# Substitutions in a minibinder against a DUF5634 family protein

The target is a DUF5634 family protein from the Bacillus cereus group.

Target sequence: MTTGIFFRMSVIRNDLDRFTQAMKERYNCRVVTYISESIDGESVHMGYSVSNSAGVFQVLMPYEKNERKEYAVVDNTWSVNHIQTGEVTDGYKTLGQAMEYISSKDVK

Starting binder sequence: MTEAEIFREIMIRALNEEPEVLRALNSADSHEGLMKGLREIGEKYGLTGLSSRDIEDTLIEVMPMLMARANN

A model of the two together, with the target as the first chain:
């Protein structure tokens, strides 16, 4: 697709700050930032880096380039990587479920 | 399933399979335009009870997918 892509990127980037702030408020997190991790040039994991009292978690969903060289969701589930421990959990059907797990680690 | 859960499923499928949905959202030039576009998609599928928070939650969830598709 050749039209409108740069407009979409600018709107999306401006909204990203709004949405990461909303996640902080909804899930009582200290920091939320958008992240992406390229795996092998054809695959990328995208999502959010989230911190709370239990540490830093990466909440990611996998994408791969399809035949049109466009990234498409590989598996419609989220995974959580706890950076400090290296623990990985997956199979979360929604971002909210993954974030509830992360929030459960925040001792208050 | 709640309307919000149905909407998330519809959006993920549409963004993977329907380039017209992506192009329509790409014409938005503001946050409010993006929210309106998402609401209109939901209404097309009969989801008329979505709150602004439901729509924001869906957008937060699909934002990485939107970023991925924009980075062709």
């Amino acid at each position: 697709m050749t039209t409108g892509i740069f407009f979409r990127m600018s709107v999306i980037r401006n909204d990203l700050d709004r949405f990461t702030q909303a996640m902080k408020e909804r899930y009582n997190c200290r920091v939320v930032t958008y992240i992406s991790e390229s795996i092998d040039g054809e695959s990328v994991h995208m999502g959010y880096s989230v911190s709370n009292s239990a540490g830093v978690f990466q909440v990611l969903m996998p994408y791969e380039k399809n035949e049109r060289k466009e990234y498409a969701v590989v598996d419609n589930t989220w995974s959580v990587n706890h950076i400090q421990t290296g623990e990985v959990t997956d199979g979360y059907k929604t971002l909210g479920q993954a974030m509830e797990y992360i929030s459960s680690k925040d001792v208050k | 399933m709640t309307e919000a859960e149905i909407f998330r499923e519809i959006m993920i499928r549409a963004l993977n399979e329907e380039p017209e949905v992506l192009r329509a959202l790409n014409s938005a030039d503001s946050h409010e335009g993006l929210m309106k576009g998402l609401r209109e998609i939901g209404e097309k599928y009969g989801l008329t009870g979505l709150s602004s928070r439901d729509i924001e939650d869906t957008l937060i969830e699909v934002m990485p997918m939107l970023m991925a598709r924009a980075n062709n």

Nothing here has been tested at the bench; all structures and effects on binding are computational predictions.

## Helix 4 and the neighboring helices

Pro64Leu, in binder helix 4, is predicted to weaken binding greatly relative to the starting design, which remains the baseline. The proline nestles among target Tyr34, Met46, Tyr48 and Tyr63, whereas the leucine design cannot be placed reliably on the target. This largely aromatic pocket may be too tight for a longer, branched side chain.

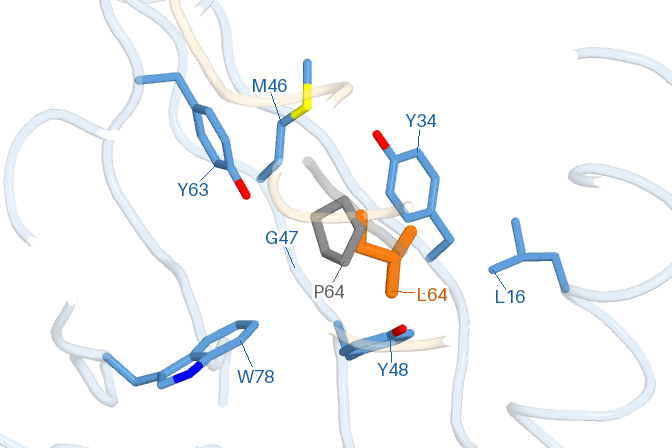
Pro64Leu overlaid on the baseline pose, with the old side chain gray, the new one orange, and target residues including Tyr34, Met46, Tyr48 and Tyr63 blue. In every panel, a dashed line is a polar contact in that particular model; the discussion ignores those that don't recur across predictions.

One turn earlier, Ile60Phe is computed to be favorable and becomes the baseline. Phenylalanine keeps isoleucine's contacts with target Phe19 and Met23 and its backbone hydrogen bond to Tyr48, while reaching Ala22, Arg26 and Tyr27. The ring probably covers this target helix more fully. Elsewhere, binder Arg8 gains hydrogen bonds to target Asn76 and Lys93, while binder His31 loses some contacts.

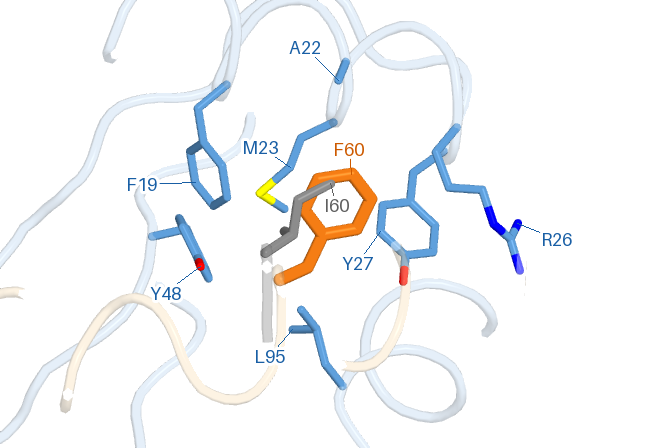
Ile60Phe beside target Phe19, Ala22, Met23, Arg26 and Tyr27.

Glu32Asp, in helix 3, leaves predicted binding about the same and is not kept. Glutamate has no consistent partner, and aspartate only grazes target Arg18, so shortening this acid appears to matter little.

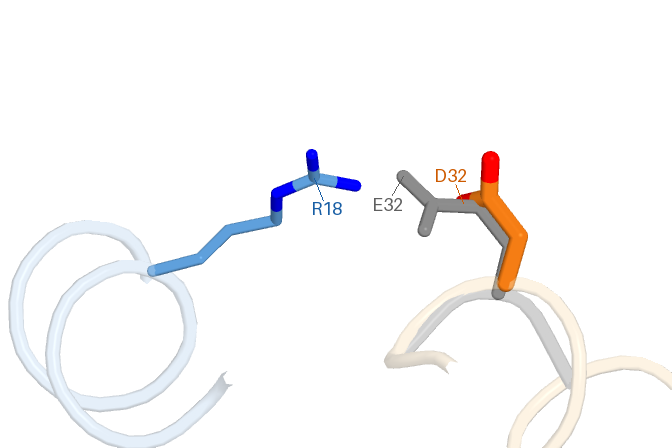
Glu32Asp with target Arg18.

In helix 2, Pro19Asp is computed to be unfavorable and is dropped. Proline rests against target Ile5, but aspartate finds no lasting partner, and the binder also loses contacts with target Tyr34, Ala72 and Val73. A charged group is plausibly a poor replacement for a rigid ring at a nonpolar contact.

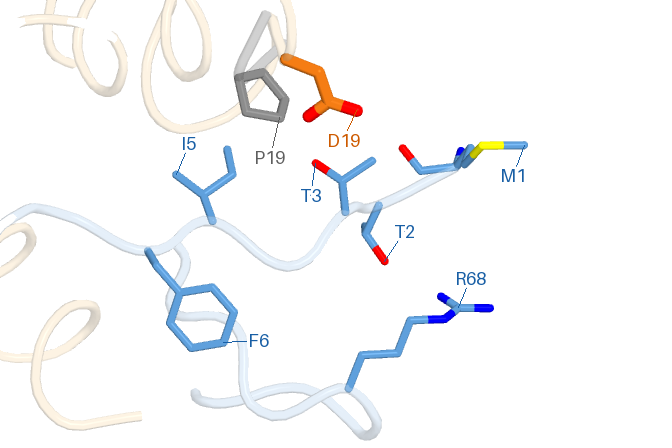
Pro19Asp near target Ile5, Phe6 and Arg68.

Arg69His, near the end of helix 4, is computed to be neutral, so the baseline stands. Arginine lies against target Phe6 and forms a salt bridge with Glu70; histidine merely brushes Glu70 and Tyr71. The salt bridge therefore seems to bring little net benefit.

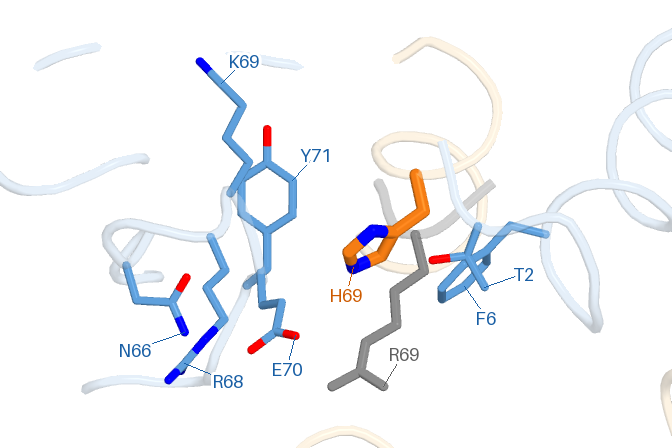
Arg69His with target Phe6, Glu70 and Tyr71.

The helix 3 substitution His31Asn is predicted to weaken binding and is set aside. Both residues hydrogen-bond through their backbone to target Asp15. Histidine leans on target Arg18, while asparagine lies against Asp15 and Phe19, an exchange that does not clearly explain the loss.

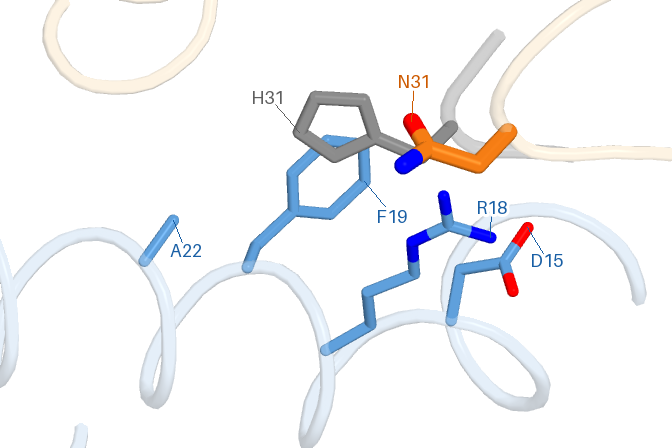
His31Asn beside target Asp15, Arg18 and Phe19.

## Facing the target's strands

Predicted binding holds steady with Met65Phe in helix 4, and methionine stays. Either side chain covers target Tyr63, Ala72 and Val73, suggesting that this patch accepts a flexible hydrophobic chain or a ring. Binder Arg69 picks up a hydrogen bond to the backbone of target Tyr71, with no overall gain.

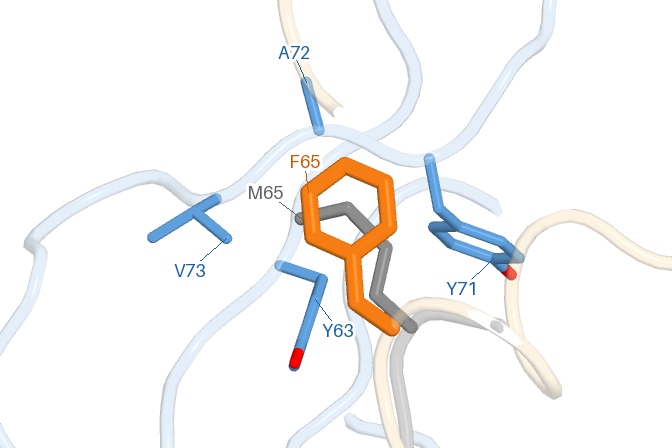
Met65Phe against target Tyr63, Ala72 and Val73.

Glu61Met, also in helix 4, is computed to be strongly unfavorable and is discarded. Glutamate fits against target Trp78, Thr94 and Leu95, hydrogen-bonding to Trp78 and the Leu95 backbone. Methionine retains only packing against Trp78, and binder Arg8 loses its hydrogen bonds too. The likely problem is that a thioether cannot replace a carboxylate as an acceptor for the target's NH groups.

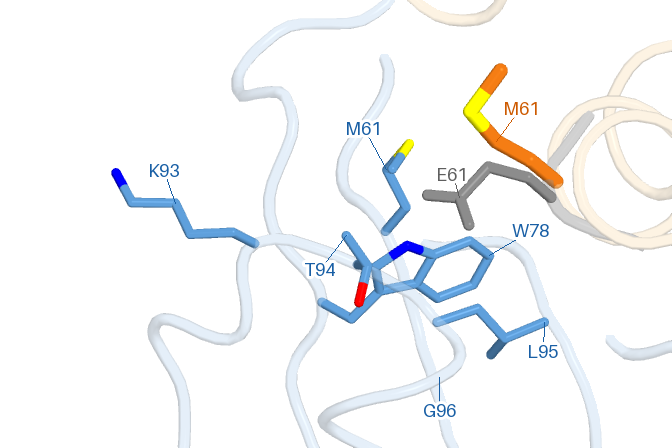
Glu61Met beside target Trp78, Thr94 and Leu95.

Arg69Asn is predicted to strengthen binding and joins Phe60 in the baseline. Giving up arginine's salt bridge and its contact with target Phe6, asparagine settles against target Glu70 and Tyr71 and hydrogen-bonds to the Tyr71 backbone. Binder Pro19 and Leu22 also gain contacts with target Arg68 and Glu70, respectively. A short amide may suit this strand, although the hydrogen bond alone may not explain the gain, since arginine makes one in the neutral Met65Phe design.

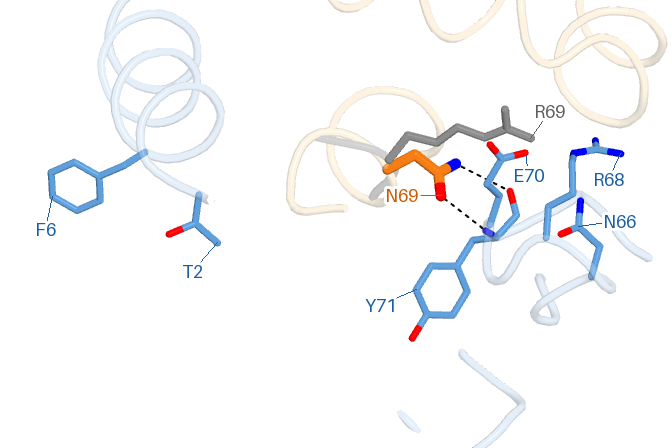
Arg69Asn with target Phe6, Arg68, Glu70 and Tyr71.

In binder helix 1, Ile12Phe is computed to be favorable and is carried forward. Phenylalanine preserves isoleucine's contacts with target Val73 and Asn76 and extends to target Met61, probably burying more nonpolar strand surface. Nearby, binder Arg8 shifts its hydrogen bond from the side chain of target Asn76 to its backbone.

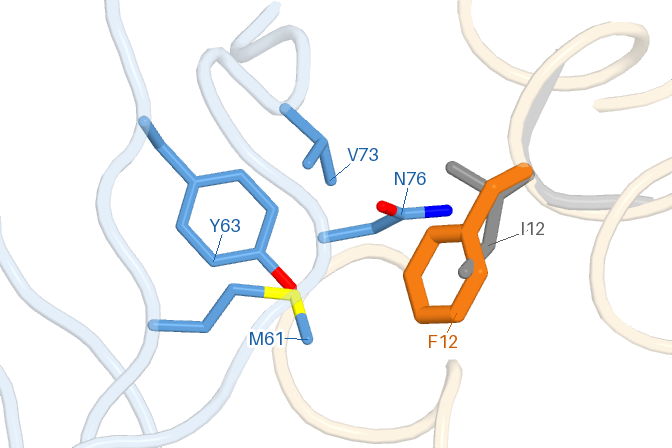
Binder Ile12Phe against target Met61, Val73 and Asn76.

## Helices 3 and 4 and the loop before helix 3

The loop substitution Asp29Gly has no appreciable effect on predicted binding and is not retained. Aspartate and glycine both just skim target Val11, so removing the side chain appears to cost little.

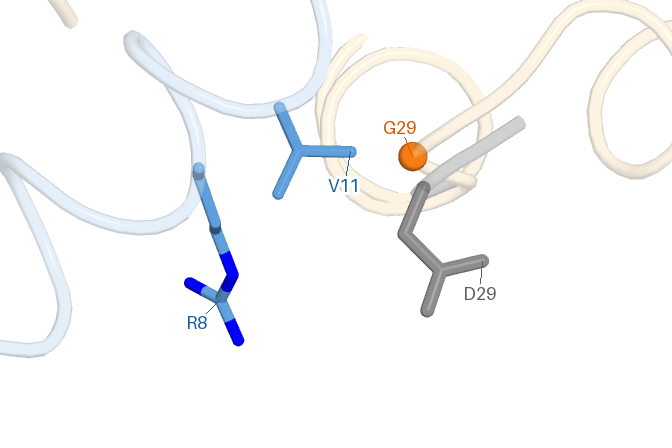
Asp29Gly near target Arg8 and Val11.

Glu61Trp is predicted to weaken binding severely, leaving the baseline unchanged. Where glutamate hydrogen-bonds to target Trp78 and Leu95, the tryptophan design yields no dependable bound arrangement. An indole lacks glutamate's acceptor oxygens and may also crowd the site.

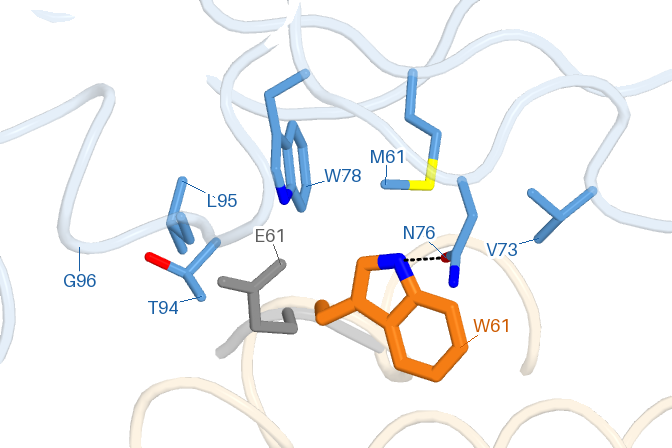
Glu61Trp with target Met61, Trp78, Thr94 and Leu95.

Met63His, in helix 4, is computed to be highly unfavorable and is rejected. Methionine contacts target Phe19. Histidine instead sits against target Ile12, Asp15 and Leu16, hydrogen-bonding to Asp15 and the Ile12 backbone, while binder Leu34 also loses touch with target Phe19. The new bonds may not repay the cost of burying a polar ring on a mostly hydrophobic surface.

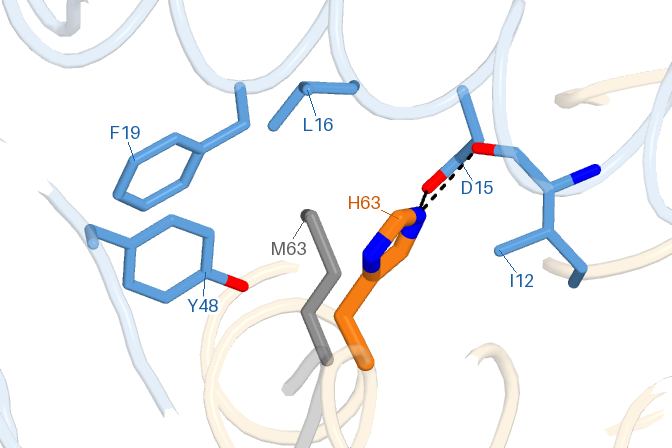
Met63His among target Ile12, Asp15, Leu16 and Phe19.

With Asp29Val, predicted binding is essentially unchanged, and aspartate stays. Valine adds a glancing contact with target Asp15 to the existing one with Val11, apparently too little burial to reward a hydrophobic side chain.

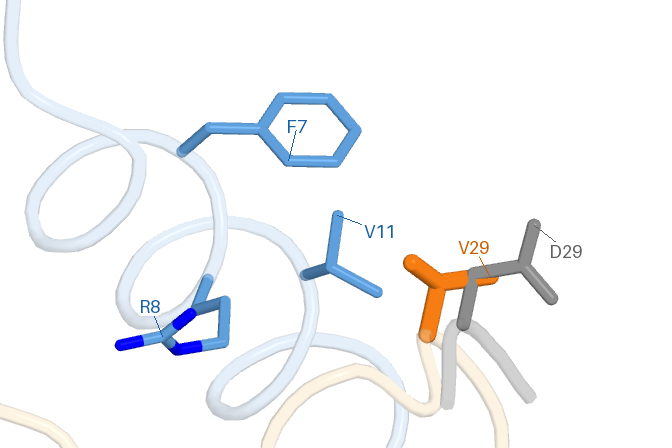
Asp29Val near target Phe7, Arg8 and Val11.

Glu61Asp is predicted to weaken binding and is not adopted. Aspartate keeps the hydrogen bonds to target Trp78 and the Leu95 backbone but loses glutamate's packing against Trp78 and Thr94. Binder Leu22 and Asn69 also lose contact with target Glu70. The carboxylate probably makes the penalty milder than for methionine or tryptophan, while the shorter chain fits less snugly than glutamate.

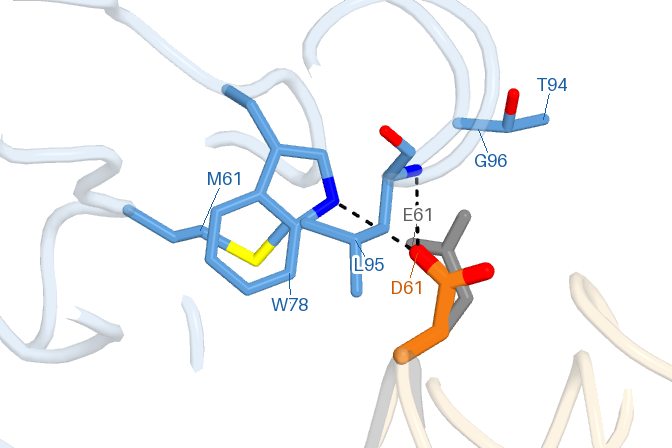
Glu61Asp beside target Trp78, Thr94 and Leu95.

Farther along helix 4, Met67Phe is computed to make little difference, and the baseline holds. Both side chains contact target Ile12, Leu16 and Tyr34. The ring seems to fit, but unlike those at binder positions 12 and 60 it reaches no new partner.

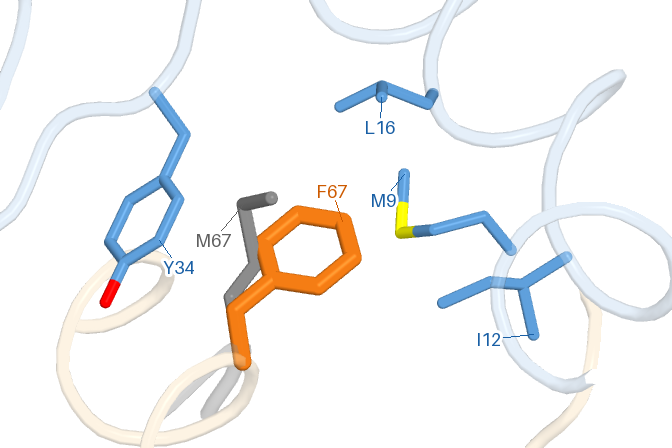
Met67Phe against target Ile12, Leu16 and Tyr34.

The Glu61Arg design is computed to be very unfavorable, so glutamate remains. No trustworthy placement on the target emerges. Arginine is long, positive and a hydrogen-bond donor, presumably a mismatch for the NH groups of target Trp78 and Leu95 that glutamate engages.

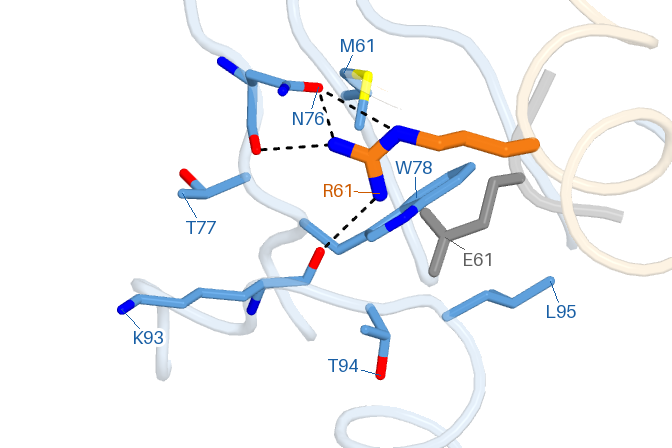
Glu61Arg with target Trp78, Lys93, Thr94 and Leu95.

His31Ser is predicted to bind about as well as the baseline and is not carried forward. Serine keeps the backbone hydrogen bond to target Asp15 and rests against that residue, giving up histidine's contacts with target Arg18 and Phe19. The ring thus seems dispensable; why asparagine fares worse, on an earlier baseline, remains unclear.

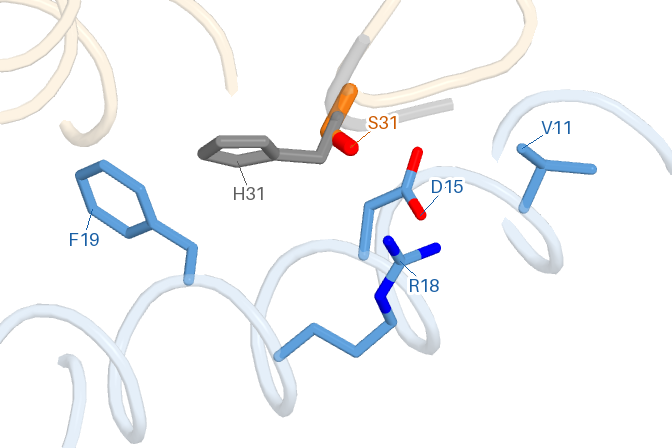
His31Ser beside target Asp15, Arg18 and Phe19.

Asp29Glu is computed to be neutral and is left out. Like aspartate, glutamate makes only faint contact with target Val11, and it also grazes Asp15. As with glycine and valine, the position seems too peripheral for its side chain to matter much.

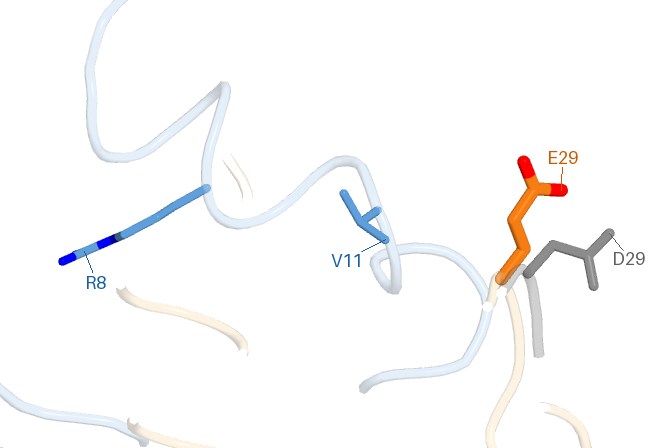
Asp29Glu near target Arg8 and Val11.

## The whole interface

The best design overall is Ile12Phe/Ile60Phe/Arg69Asn. Together these substitutions are predicted to strengthen binding greatly over the start, and the interface is modelled with confidence.

Final binder sequence: MTEAEIFREIMFRALNEEPEVLRALNSADSHEGLMKGLREIGEKYGLTGLSSRDIEDTLFEVMPMLMANANN

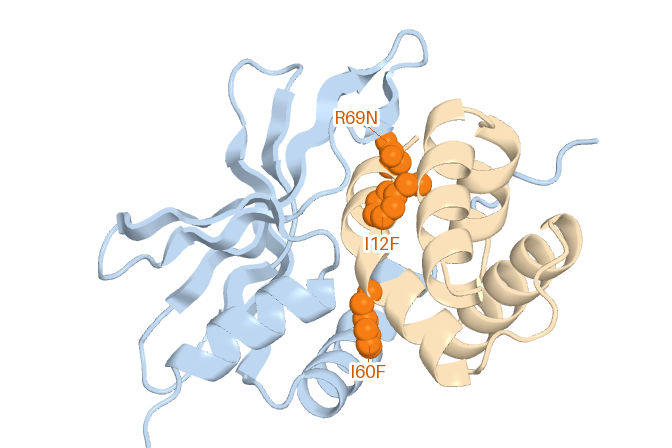
The final complex, with the target pale blue, the binder pale orange and the Ile12Phe/Ile60Phe/Arg69Asn side chains as orange spheres.

The predictions favor an interface carried by binder helix 4. Position 61 does best with glutamate, which appears to have both the acceptor oxygens and the reach for target Trp78 and the Leu95 backbone. Position 64 favors compact proline among the target's tyrosines, and position 63 favors nonpolar methionine beside target Phe19, although each is compared with only one alternative.

Around this core, phenylalanine is favored where it reaches additional surface: at binder position 60, along the target helix from Ala22 to Tyr27, and at position 12, toward target Met61. Position 69 prefers asparagine's short amide against the backbone of target Tyr71. Binder positions 65 and 67 accept methionine or phenylalanine, while 29 and 32 tolerate the substitutions tried.

In the binder, the predictions argue against shortening Glu61 or removing its carboxylate, and against leucine at 64, histidine at 63, aspartate at 19 and asparagine at 31. They favor matching each side chain's size and polarity to its site over simply adding bulk or hydrogen bonds.